# A nanobody against an Ilumatobacter anti-anti-sigma factor

The target is an anti-anti-sigma factor from Ilumatobacter, or possibly one domain of it. The site is a mostly helical surface, with hydrophobic residues bordered by charged ones.

Target sequence: MSPLGRIRERGDGTTVVDLDGDADLGALPTLHQLLTRAVDRATNVVLVDLDGLTVLDDAALGLVIGAAAAARRRGVELRLVCTEPRRRERLADTRLDQIVPVDDRTTH

Starting nanobody: QVQLVESGGGLVQPGGRLRLSCAASGFTSSTAVYQWYRQSPGTERELVAAIIVFLDKTDYGDSVKGRFTISRDNAKTTVYLEMNSLKPEDTATYYCSAFVEFGFYWGRGTQVTVSS

Predicted structure:
């Protein structure tokens, strides 16, 4: 398991990235590797679950946005899971939610 | 083909300044994250600065905050690192890198030496 999180498969074939801890400037290579592996394994959908993160820096957020765009080119929809209201407001303020679908809960 | 080519390194005295350039080609992306890393012999590579294109934001490592500035030109093909108040501890090979889609790309590096 990576220090930043793990990849799992859901029973419906959805690939889930459970992020944990601090997604900051120092974590960018690890985050990139996780997202790349998840999209590479996915058939249709990747869910990136932000709820386990204590810190989500702008650089990490930018990397997630880039991964979503790249996934789309490969026919994979990358979606975010974010239930924390302050973080959801931040995503809306950046207009990220107009580019990357943001779910407010996961289904397990 | 993605290419990143650094320039602007050299020998400078403590307290001096340098401007590094990174010429980027072979891609365009409004979602790129450009970075500068550095590495001294016997140490691990240290992230120095990042510019997040989509957010129009920059970020810096603690050791360089307030002294270094990352930026990019209006044509969006060159990324700069303006280094001020240079210290001997800043001596390293400086690498330009970019996250573009699923590629993580590196330049060959440019040497910066801060010595009296």
């Amino acid at each position: 398991m990576s220090p930043l999180g793990r990849i799992r498969e859901r029973g419906d074939g959805t690939t889930v990235v459970d992020l944990d801890g601090d997604a900051d400037l120092g974590a960018l290579p690890t985050l990139h590797q996780l997202l790349t592996r998840a999209v590479d394994r996915a058939t249709n959908v990747v869910l990136v679950d932000l709820d386990g993160l204590t810190v989500l820096d702008d650089a990490a957020l930018g990397l997630v946005i880039g991964a979503a765009a790249a996934a789309r080119r490969r026919g994979v929809e990358l979606r975010l899971v974010c239930t924390e209201p302050r973080r959801r407001e931040r995503l809306a303020d950046t207009r990220l939610d107009q580019i990357v679908p943001v779910d407010d809960r996961t289904t397990h | 083909q993605v290419q990143l080519v650094e320039s602007g390194g050299g020998l400078v005295q403590p307290g001096g300044r340098l401007r590094l350039s990174c010429a980027a080609s072979g891609f365009t992306s409004s979602t790129a994250v450009y970075q500068w890393y550095r590495q001294s012999p016997g140490t691990e590579r240290e992230l120095v600065a990042a510019i997040i294109v989509f957010l129009d934001k920059t970020d810096y490592g603690d050791s360089v905050k307030g002294r270094f500035t990352i930026s990019r030109d209006n044509a969006k093909t060159t990324v700069y690192l303006e280094m001020n108040s240079l210290k001997p501890e800043d001596t390293a090979t400086y690498y330009c890198s970019a996250f573009v889609e699923f590629g993580f790309y590196w330049g060959r590096g440019t040497q910066v030496t801060v010595s009296s």

The structures and binding outcomes described here all come from prediction, not measurement. Residues are numbered sequentially along each chain, without an antibody numbering scheme. Each mutant carries one replacement in the binder and is compared with the running best, initially the starting nanobody.

## CDR3 and the edge of CDR2

Would you expect p.Phe102Lys, in CDR3, to help the binder engage the target?

Prediction: No, engagement seems unaffected. Phe102 lies against target Thr36, Val39, Ala67, Ala70, Ala71 and Arg74, and its backbone hydrogen-bonds to target His32. Lysine holds no lasting contact, but the pose shifts: binder Val100 bonds to His32 and binder Phe99 reaches target Pro29, which may compensate. Phe102 stays.

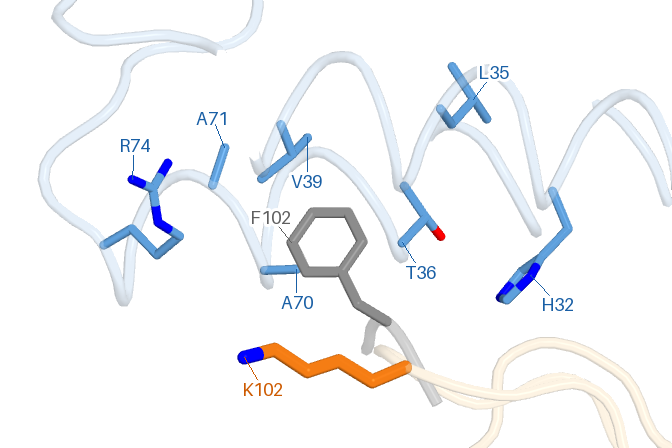
p.Phe102Lys, with the old side chain gray, the new one orange and target residues, including His32, Thr36 and Ala70, blue. Dashes in these pictures mark polar contacts in a single prediction; the description keeps to bonds found in a majority of the models.

What's the binding outcome of p.Glu101Leu, also in CDR3?

Prediction: A reduction. Glu101 rests on target Ala70 and forms a salt bridge with target Arg73. With leucine, no reliable pose emerges, plausibly in part because an uncharged side chain cannot pair with the arginine.

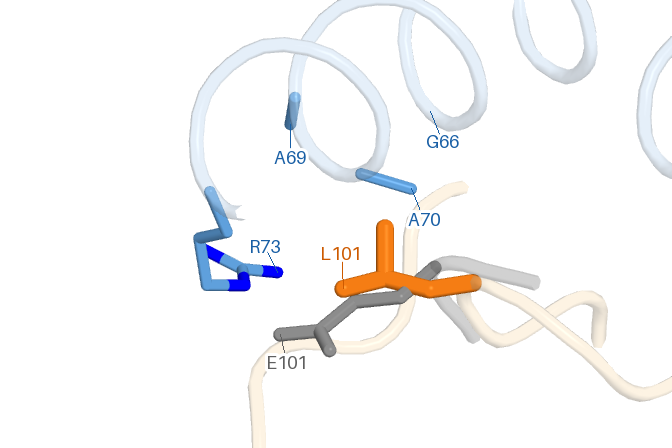
p.Glu101Leu near target Ala69, Ala70 and Arg73.

Were the binder to carry p.Asp59Ala in CDR2, how would it fare?

Prediction: Likely on par with the running best. Asp59 touches target Leu25 and sits near the similarly charged target Asp57. Alanine keeps the leucine contact and removes that charge, to no apparent benefit, so Asp59 stays.

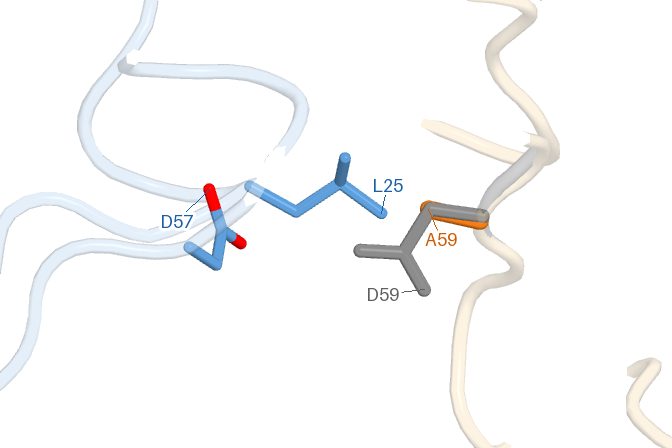
p.Asp59Ala with target Leu25 and Asp57.

What's the verdict on p.Phe102Tyr in CDR3?

Prediction: Unfavourable, with weaker binding. Tyrosine adds only a hydroxyl, yet the complex can no longer be modelled with confidence. The longer, more polar ring may fit poorly where phenylalanine meets target Val39, Ala70 and Ala71.

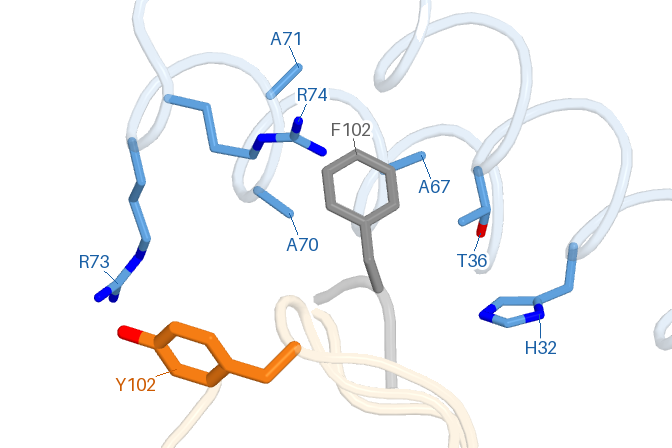
p.Phe102Tyr laid onto the earlier design's pose, near target Ala70, Ala71 and Arg74.

## Around the three loops

If we introduce p.Ile52Phe in CDR2, should the binder improve?

Prediction: No, expect a decline. Ile52 sits against target Asp58 and Ala59, whereas the mutant finds no dependable pose. There is probably too little room for an aromatic ring.

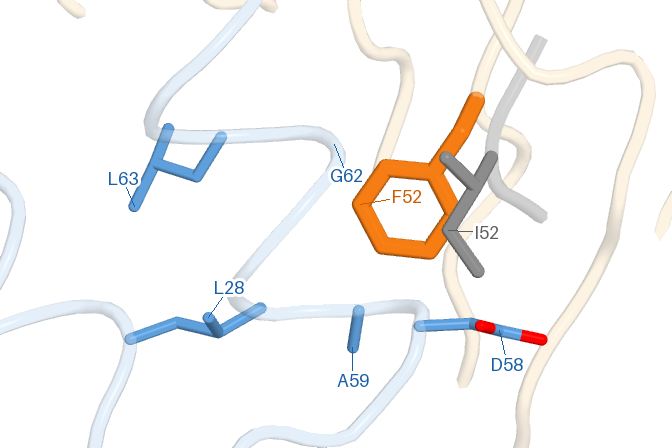
p.Ile52Phe near target Asp58, Ala59 and Gly62.

Could you check whether p.Phe102Pro, in CDR3, makes a better binder than the running best?

Prediction: No, it's a poorer binder. Its placement on the target becomes uncertain. Proline lacks phenylalanine's reach and has no backbone NH, so it may distort the loop where it bonds to target His32.

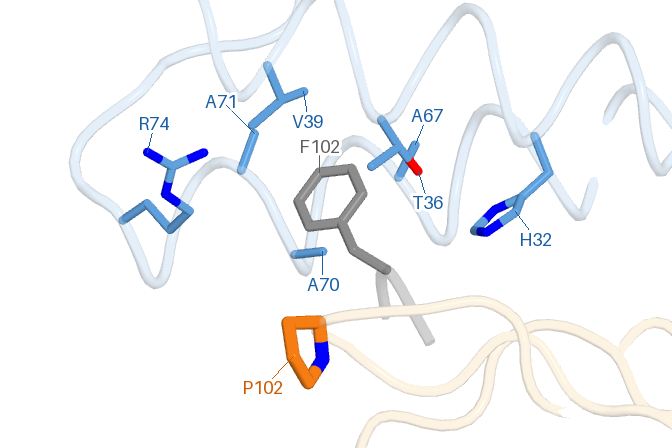
p.Phe102Pro near target His32, Thr36 and Ala70.

Would you expect p.Gly103His, in CDR3, to help engagement?

Prediction: No, it should hinder it. Gly103 only grazes target His32, and histidine leaves the binder without a convincing pose. The loop may need glycine's small size or its backbone freedom.

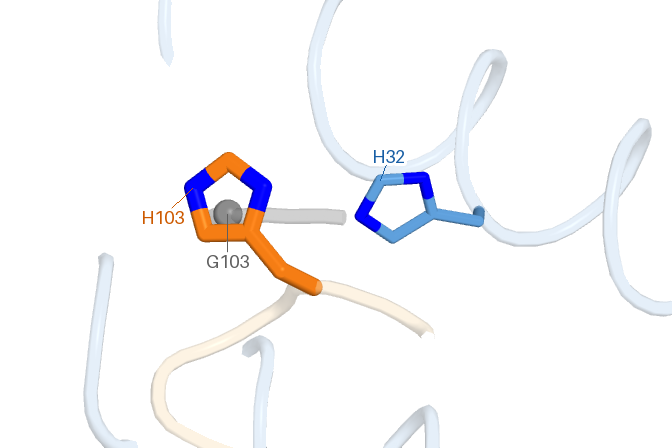
p.Gly103His beside target His32.

How does binding respond to p.Gln35Trp in CDR1?

Prediction: It weakens. Gln35 just brushes target Leu28, and the tryptophan mutant yields no trustworthy complex. Although a large ring could in principle pack against leucine, here it may crowd the interface.

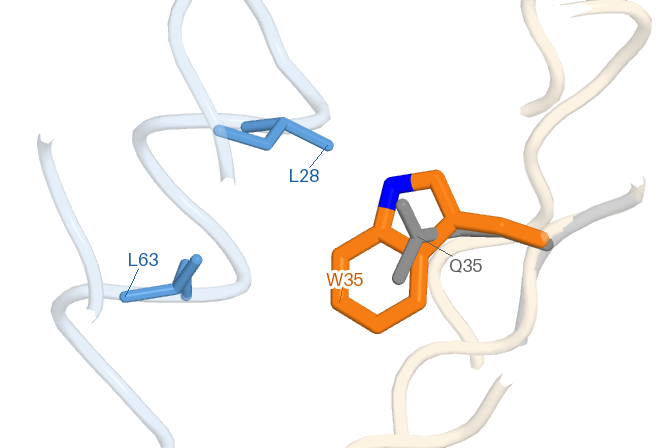
p.Gln35Trp laid onto the earlier design's pose, with target Leu28 and Leu63.

Were the binder to carry p.Ile52Thr in CDR2, how would it fare?

Prediction: Likely far better than the running best. Isoleucine merely packs against target Asp58 and Ala59, while threonine hydrogen-bonds to the Asp58 backbone. Binder Asp59 and Glu101 also gain hydrogen bonds, to the backbone of target Ala59 and to target His32 respectively.

A small polar residue seems to seat the loop better, even though binder Lys57 loses its salt bridge to target Asp58 and binder Asp59 comes near that same negative charge. Thr52 is carried forward.

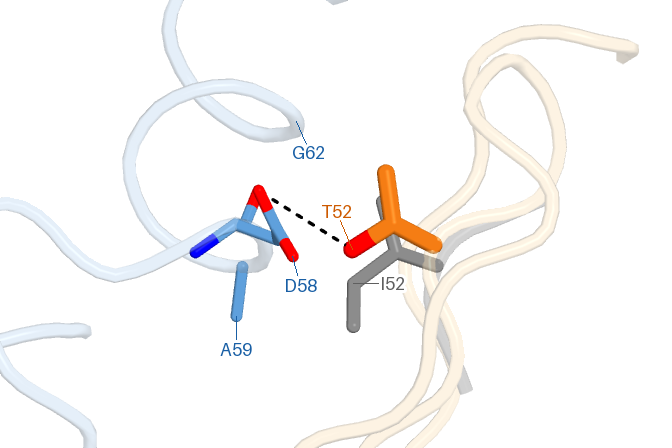
p.Ile52Thr with target Asp58, Ala59 and Gly62.

## CDR3 along the helices, and CDR1

What's the verdict on p.Phe102Met in CDR3?

Prediction: Favourable, with improved binding. Methionine keeps the backbone bond to target His32 and the packing on target Thr36, Ala67 and Ala70, while trading Val39 and Arg74 for Leu35. Its flexible, nonpolar chain may fit between the helices better than a ring does. Binder Glu101 moves from target Ala70 to Ala69 and loses its His32 bond, and binder Phe104 leaves target Pro29. Met102 is carried forward.

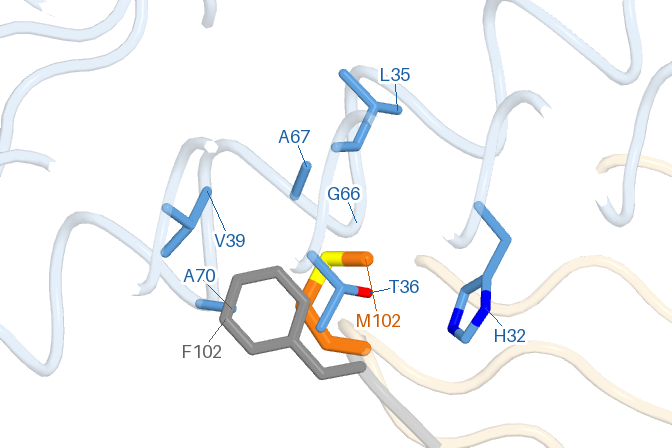
p.Phe102Met among target His32, Leu35, Thr36, Ala67 and Ala70.

If we introduce p.Glu101Asp in CDR3, should we expect a gain?

Prediction: No, expect a decline. Aspartate preserves the salt bridge with target Arg73 but loses the contact with target Ala69. Charge alone appears insufficient, and glutamate's extra methylene probably lets it pack as well as pair.

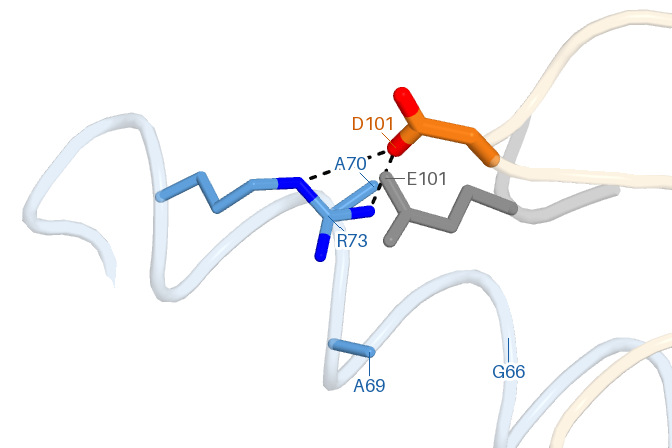
p.Glu101Asp with target Ala69 and Arg73.

Is the p.Ala32Asn mutant, altered in CDR1, a better binder than the running best?

Prediction: No, it's a poorer one. Neither alanine nor asparagine touches the target consistently, so the contacts leave this unexplained.

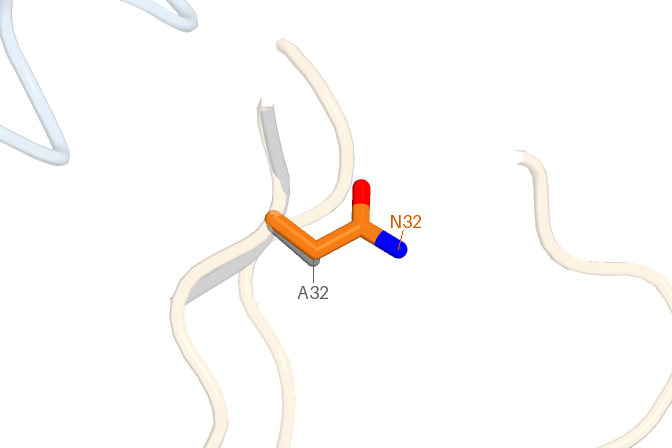
p.Ala32Asn, with no target residue close enough to be drawn.

Would you expect p.Met102Tyr, in CDR3, to help engagement?

Prediction: No, it should hinder it. Tyrosine hydrogen-bonds to the backbone of target Ala70 and packs against Val39, Ala70 and Arg74, but gives up the His32 bond and the contacts with Leu35, Thr36 and Ala67. The new bond apparently cannot replace methionine's fit. Tyrosine thus fares worse here in both backgrounds.

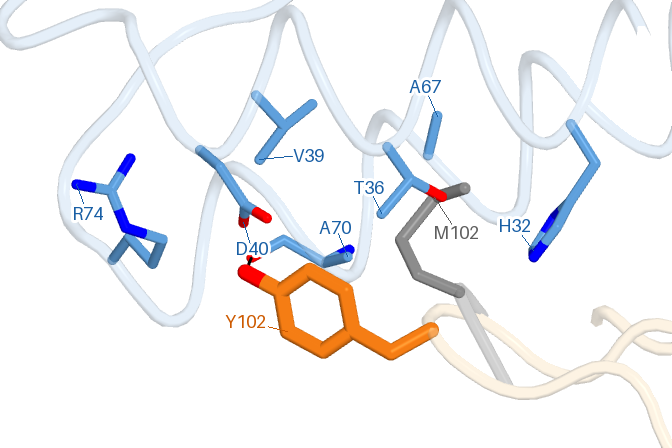
p.Met102Tyr near target His32, Val39, Ala70 and Arg74.

What's the binding outcome of p.Phe104Gln in CDR3?

Prediction: An improvement. Phe104 leans on target His32, whereas glutamine makes no persistent contact. Binder Glu101 regains target Ala70, and binder Phe99 lets go of target Leu28. Removing the ring may let CDR3 settle differently, but the contacts do not clearly account for the gain. Gln104 is carried forward.

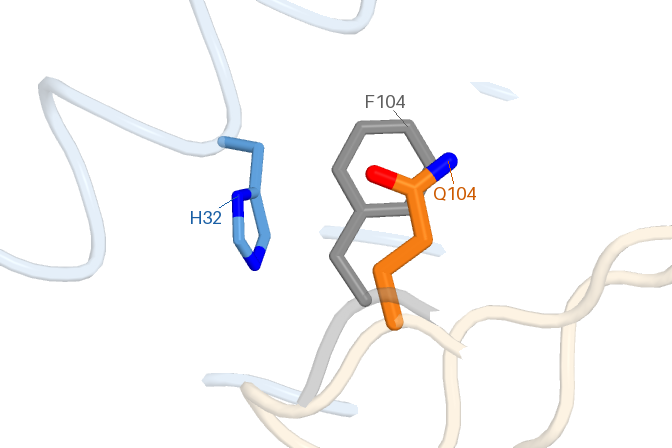
p.Phe104Gln beside target His32.

## CDR1 near target Ile65

Were the binder to carry p.Thr31His, how would it fare?

Prediction: Likely on par with the running best. Histidine touches target Ile65 just as threonine does. Binder Glu101 loses some packing against target Ala70 and Arg73, at no evident overall cost. Thr31 stays.

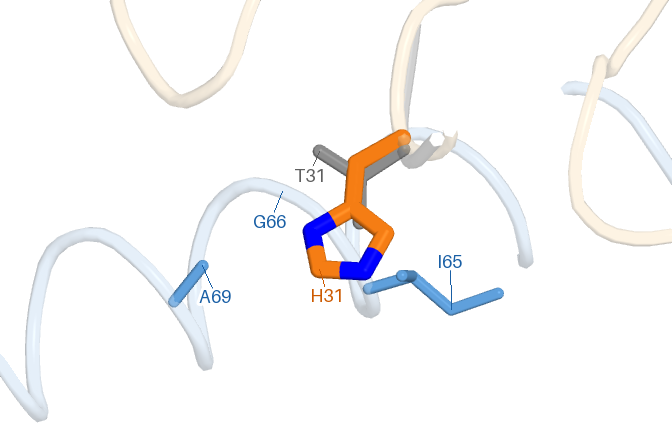
p.Thr31His with target Ile65, Gly66 and Ala69.

What's the verdict on p.Thr31Val?

Prediction: Strongly unfavourable, with much weaker binding. Valine resembles threonine in shape but loses touch with target Ile65. Binder Met102 also loses its bond to target His32, and binder Leu55 leaves target Leu96. New contacts with target Ala59 and Leu28 do not make up for this. Since histidine is tolerated, a polar group here may help hold the loop in place.

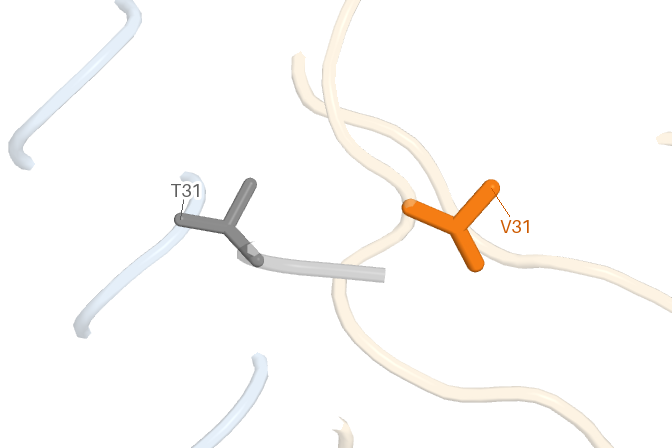
p.Thr31Val, with the old binder laid onto the new pose and no target residue close enough to be drawn.

## The whole interface

The best design overall is p.Ile52Thr + p.Phe102Met + p.Phe104Gln. It is predicted to bind far better than the starting nanobody, with a confidently modelled interface.

Final sequence: QVQLVESGGGLVQPGGRLRLSCAASGFTSSTAVYQWYRQSPGTERELVAAITVFLDKTDYGDSVKGRFTISRDNAKTTVYLEMNSLKPEDTATYYCSAFVEMGQYWGRGTQVTVSS

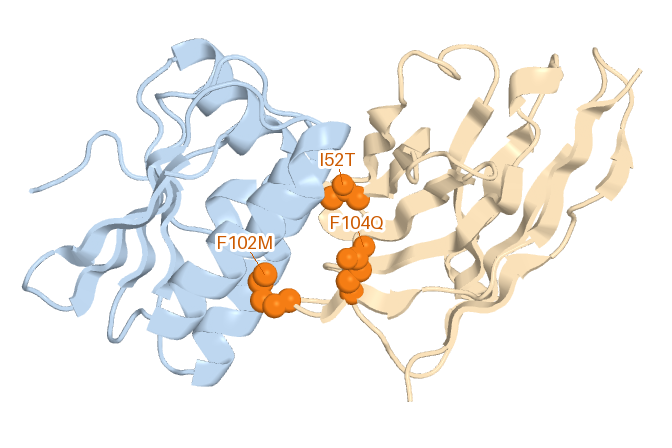
The final complex, with the target pale blue, the binder pale orange and the side chains that differ from the start as orange spheres.

## What the target wants

The predictions favour a small hydrogen-bonding residue, threonine, at binder position 52, facing the backbone of target Asp58. In CDR3, they favour glutamate at 101, long enough to pack on target Ala69 and Ala70 while pairing with Arg73. They also favour flexible, nonpolar methionine at 102, against target Leu35, Thr36, Ala67 and Ala70, with its backbone bonded to His32. Position 31 does best with polar threonine or histidine against target Ile65, and position 104 does better with glutamine than phenylalanine.

Binder Val33, Leu47, Phe54, Leu55 and Phe99 supply modelled hydrophobic packing across target Leu25, Leu28, Leu61, Leu63, Ile65, Leu96 and Ile99, though none is varied here.

The predictions argue against bulky rings at binder positions 35, 52 and 103, tyrosine or proline at 102, leucine or aspartate at 101, asparagine at 32 and, especially, valine at 31.